# Side-chain replacements in a minibinder against a ferredoxin-type protein

The target is a 4Fe-4S ferredoxin-type domain-containing protein from an Acidobacteriota bacterium.

Target sequence: MILALVLASGVVRASGAPAGGGTPVVDRAHHEVRFEATVQPNAMSRPFGVQGHHAIVWKGGKSKTWALFVSEASDHDVRAALESLGAHAGENLTPDSWNARKDPDNHEPDKRVEGTRVSVFVEWRGSGGRIPLAKLIDESLRTKPLLDFRYGGNEKFQKDFKSGCIVCLYSCPGGAIGNHAHTIRDYVRNGVVYASIPERLPPAGTKVTIILKLEGP

Starting binder: SKELKERMLKFVKDEILPKLKDDYGAKDEDLEAFLKELKDSIPDDMDDEDMIDEFIEQSINNFIEYLNK

All structures and effects below are computed predictions, and none has been measured experimentally.

1. Replacing P with R at binder position 43 and M with Q at position 51 is predicted to compromise binding. In the starting design, which remains the incumbent, loop residue P43 rests on target T65 and W66, and M51 of helix 3 on target K62, W66 and S163. The variant has no reliable pose, perhaps because polar groups cover the tryptophan poorly.

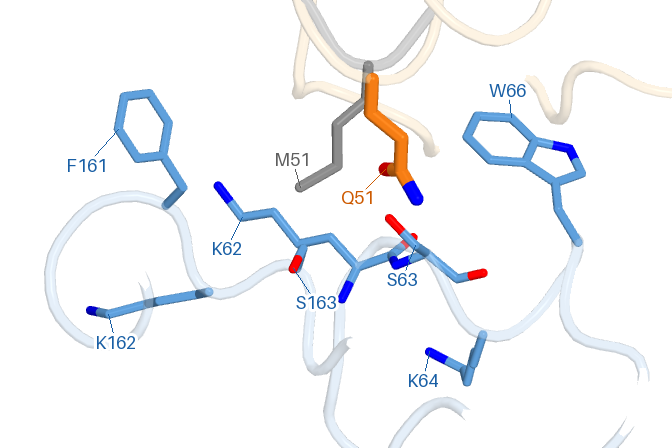
M to Q at position 51 near target K62, W66 and S163, overlaid on the incumbent's pose, with the old side chain gray, the new orange and the target blue. Only one of the repeated predictions is pictured each time, with dashes for its possible hydrogen bonds; the description keeps to bonds found in a majority of the models.

2. Once E at position 54 and F at position 55 both become M, the modelled interaction is undermined. These helix 3 residues originally lie against target W98, and target V50 and W66, respectively. A carboxylate and a ring disappear together, and no dependable pose remains to apportion the loss.

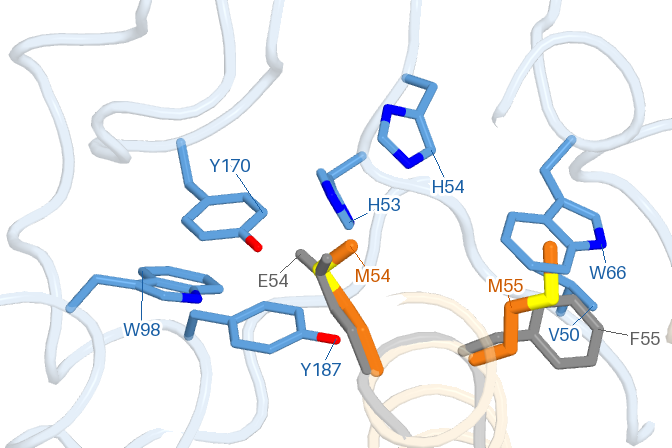
E and F to M at positions 54 and 55 near target V50, W66 and W98, overlaid on the incumbent's pose.

3. With F to R at position 34, predicted binding is diminished. F34 in helix 2 packs against target F48, whereas the variant cannot be placed with confidence. A charged side chain probably suits this aromatic patch poorly.

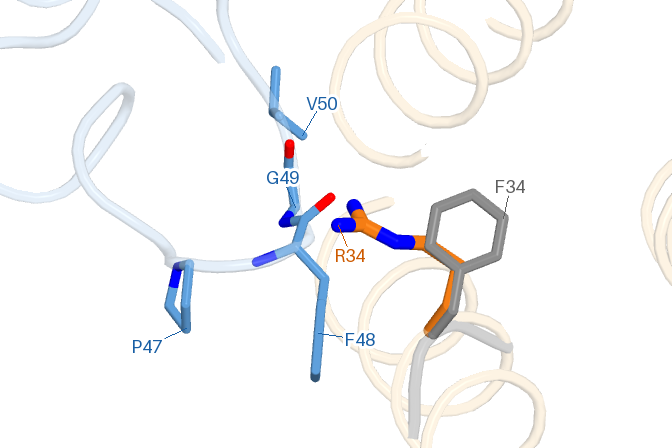
F to R at position 34 near target F48, overlaid on the incumbent's pose.

4. Computed binding strength for E to F at position 54 is lower than the incumbent's. A ring might seem a natural partner for target W98, but no convincing complex forms, suggesting that the site needs glutamate's polar tip.

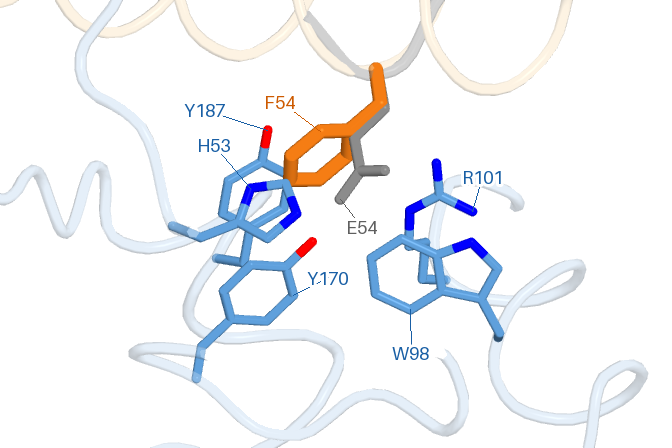
E to F at position 54 near target W98 and Y187, overlaid on the incumbent's pose.

5. For F to L at position 55, the prediction is reduced binding. The pose becomes uncertain although leucine is also hydrophobic, so target V50 and W66 may require the broad face of a ring.

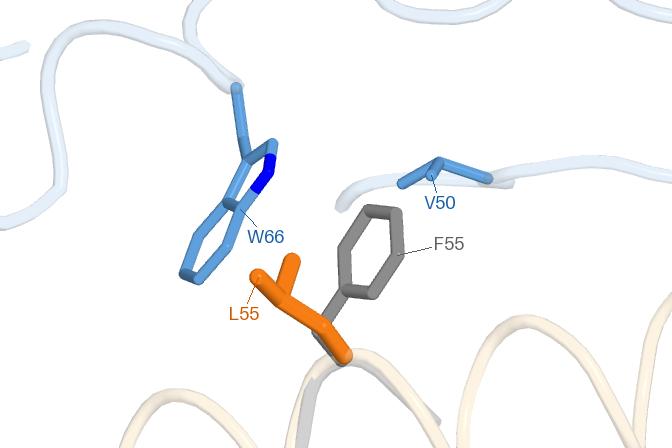
F to L at position 55 near target V50 and W66, overlaid on the incumbent's pose.

6. Combining M to D at position 51 with F to Y at position 55 is expected to compromise binding. The pair brings a charge and a hydroxyl to the nonpolar contacts around target W66. Either could be costly to bury, and the variant lacks a trustworthy pose.

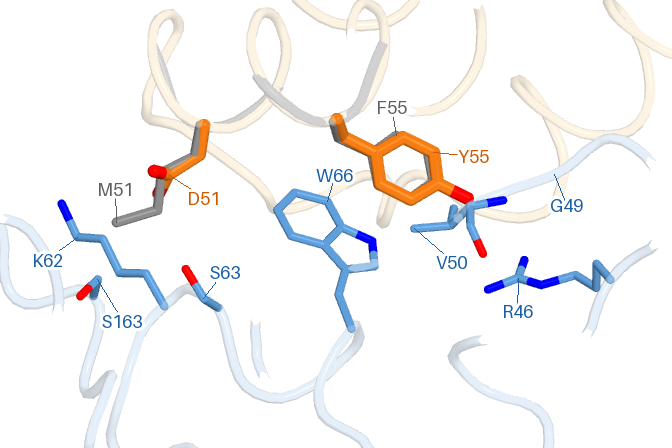
M to D at position 51 and F to Y at position 55 near target K62 and W66, overlaid on the incumbent's pose.

7. Once M to V at position 51 and E to D at position 57 are made, the modelled interaction is greatly strengthened. V51 keeps methionine's contacts with target K62 and W66 but releases S163. In helix 3, E57 pairs only with target K102, whereas D57 forms salt bridges to both R101 and K102 and touches V188. Binder E37 also gains a salt bridge to target R46. The shorter side chains may let the binder settle closer, and both pass into the new incumbent.

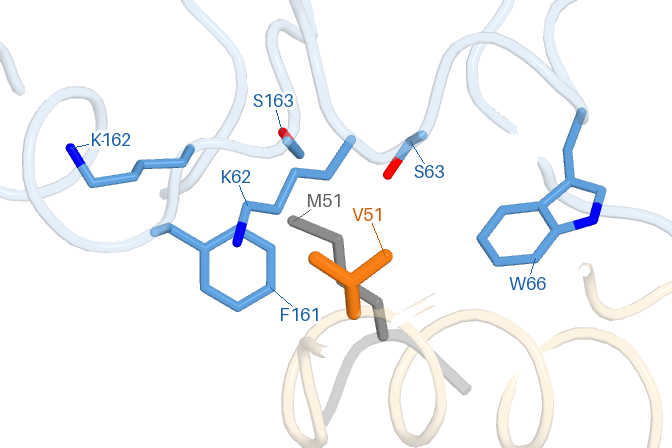
M to V at position 51, with target K62, W66 and S163.

8. With E to L at position 54, predicted binding is sharply diminished. The incumbent's E54 now hydrogen-bonds to target H54 amid target W98, F161 and Y187. Leucine cannot make that bond and yields no credible pose, consistent with the M and F replacements here.

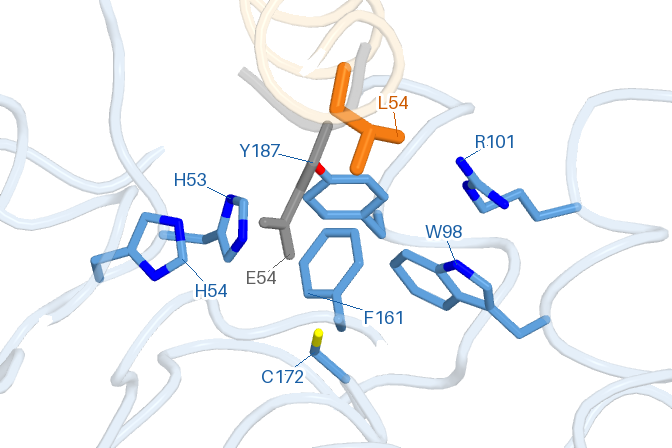
E to L at position 54, with target H54, W98, F161 and Y187.

9. Computed binding strength for D to I at position 30 is higher than the incumbent's. In helix 2, aspartate only grazes target F48, while isoleucine packs against it. The nonpolar match plausibly outweighs a lost hydrogen bond from binder N62 to the backbone of target Q51. I30 is carried forward.

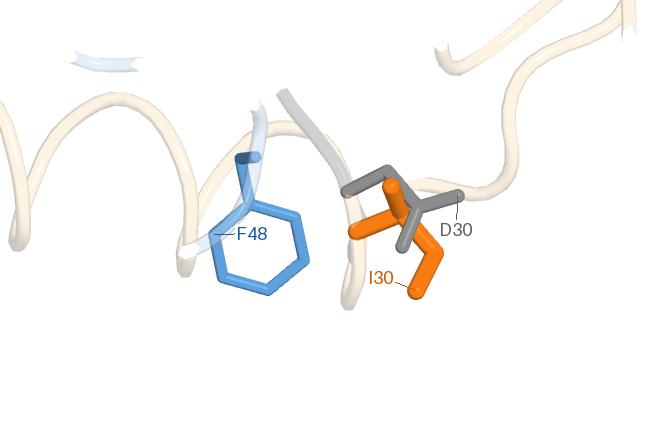
D to I at position 30, with target F48.

10. For I to L at position 52 with E to V at position 65, both in helix 3, the prediction is enhanced binding. L52 reaches target W66, which isoleucine does not steadily touch. V65 keeps glutamate's contacts with target G191 and V193 without bringing a charge there. Either may help, and both enter the incumbent, although binder D48 loses its salt bridge to target K62.

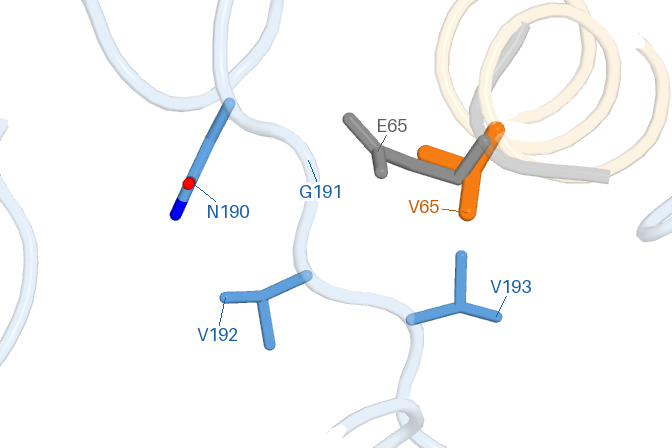
E to V at position 65, with target G191 and V193.

11. Pairing F to I at position 34 with D to Q at position 53 is predicted to compromise binding severely. F34 by now leans on target V50, a contact isoleucine does not hold. D53 in helix 3 forms salt bridges to target R101 and K102, whereas neutral glutamine only brushes K102. Either loss could be responsible, and the incumbent stands.

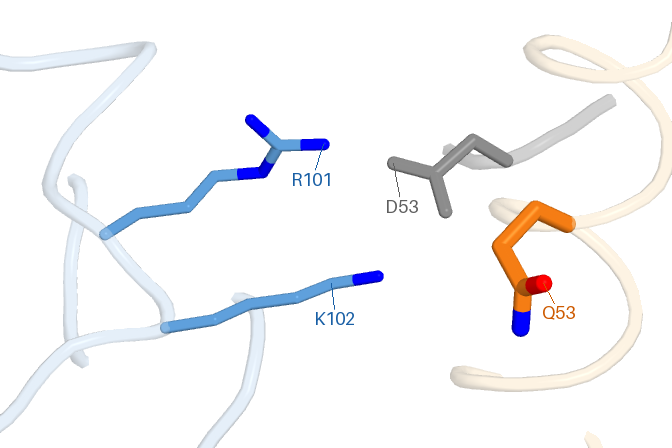
D to Q at position 53, with target R101 and K102.

12. Once L to K at position 38 and D to Y at position 47 are made, the modelled interaction is badly undermined. L38 in helix 2 sits just within reach of target V50, and loop residue D47 pairs with target K62. No reliable pose survives. A charge beside valine or the missing salt bridge may be the cause.

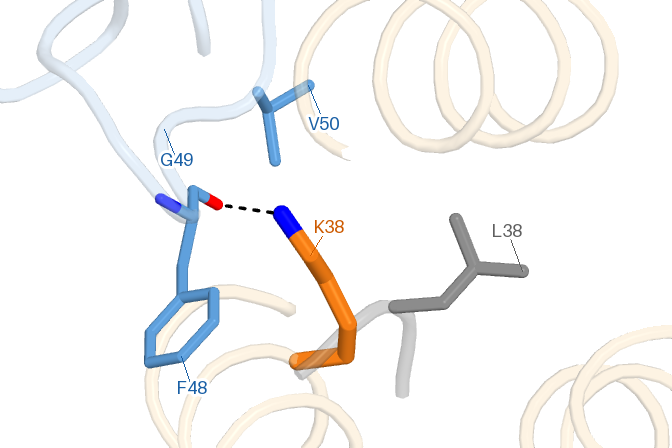
L to K at position 38, with target F48, G49 and V50.

13. With E to Y at position 37 and D to E at position 57, predicted binding is greatly diminished. In helix 2, tyrosine trades the salt bridge to target R46 and contacts with P47 and V50 for packing on F48. E57 keeps both of aspartate's salt bridges. The contacts thus point to position 37, although no variant isolates it.

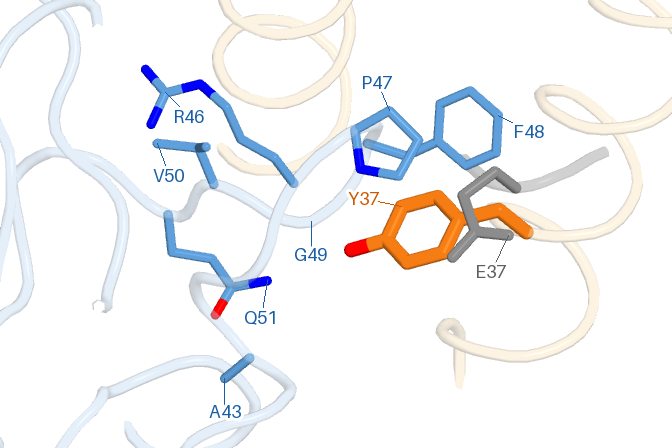
E to Y at position 37, with target R46, P47, F48 and V50.

14. Computed binding strength for D to N at position 48 with D to G at position 53 is about level with the incumbent's, and neither is adopted. Loop residue N48 still touches target K62 and adds a hydrogen bond to the backbone of target F161. Glycine forfeits the salt bridges to target R101 and K102. The effects may cancel, or those bridges may be dispensable, which would implicate position 34 in variant 11.

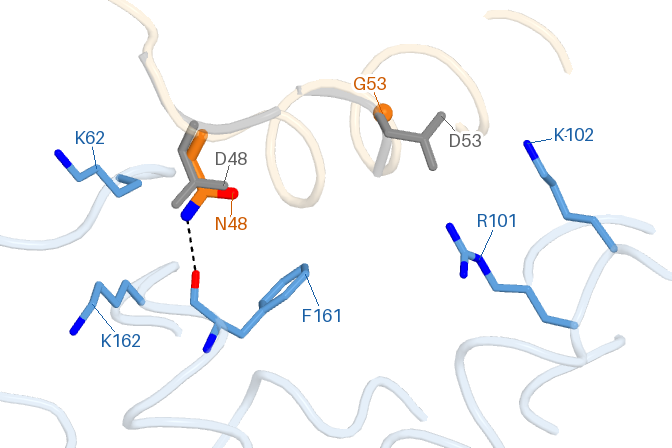
D to N at position 48 and D to G at position 53, with target K62, R101, K102 and F161.

15. For L to F at position 52 with V to E at position 65, the prediction is much reduced binding. The bulkier F52 loses leucine's hold on target W66, while E65 touches target V193 but no longer G191. Both gains proposed for variant 10 are undone, again inseparably.

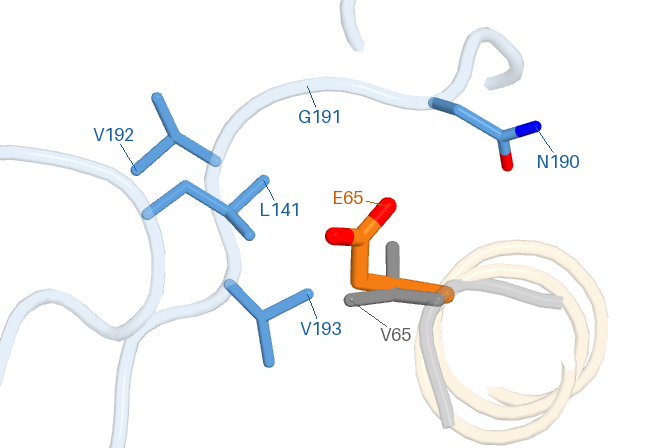
V to E at position 65, with target G191 and V193.

The best design is variant 10, predicted to bind far better than the start. It carries I30, V51, L52, D57 and V65.

Final binder: SKELKERMLKFVKDEILPKLKDDYGAKDEILEAFLKELKDSIPDDMDDEDVLDEFIDQSINNFIVYLNK

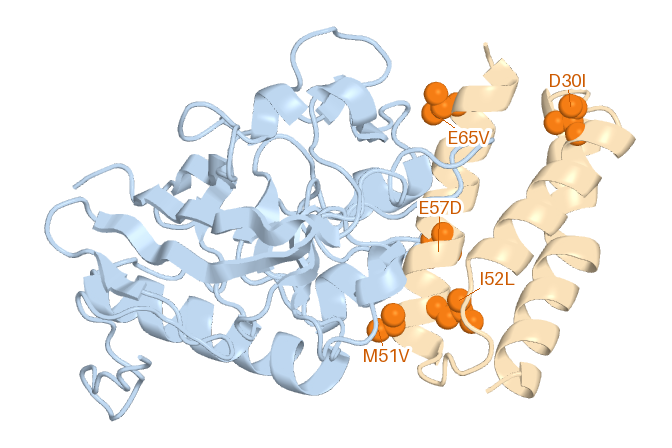
The final complex, with the target pale blue, the binder pale orange and side chains differing from the start as orange spheres.

The predictions favor nonpolar cover for target W66, supplied by binder P43, M46, V51, L52 and F55. Target F48 and V50 likewise suit hydrophobic partners, including binder F34, F63 and Y66. Isoleucine at position 30 is favored, although its contact with target F48 does not persist in the final model. Valine at position 65 fits target G191 and V193.

Among polar contacts, the predictions favor binder E54, which hydrogen-bonds to target H53, H54 and Y187. They also favor acids at positions 37, 47 and 57, facing target R46, K62 and the R101/K102 pair, respectively, while the acid at position 53 seems less essential.

The clearest things to avoid are hydrophobic replacements at position 54 and loss of the ring at 34 or 55. Polar residues at 51, tyrosine at 37 or 55 and phenylalanine at 52 also look unfavorable, on evidence from paired replacements only.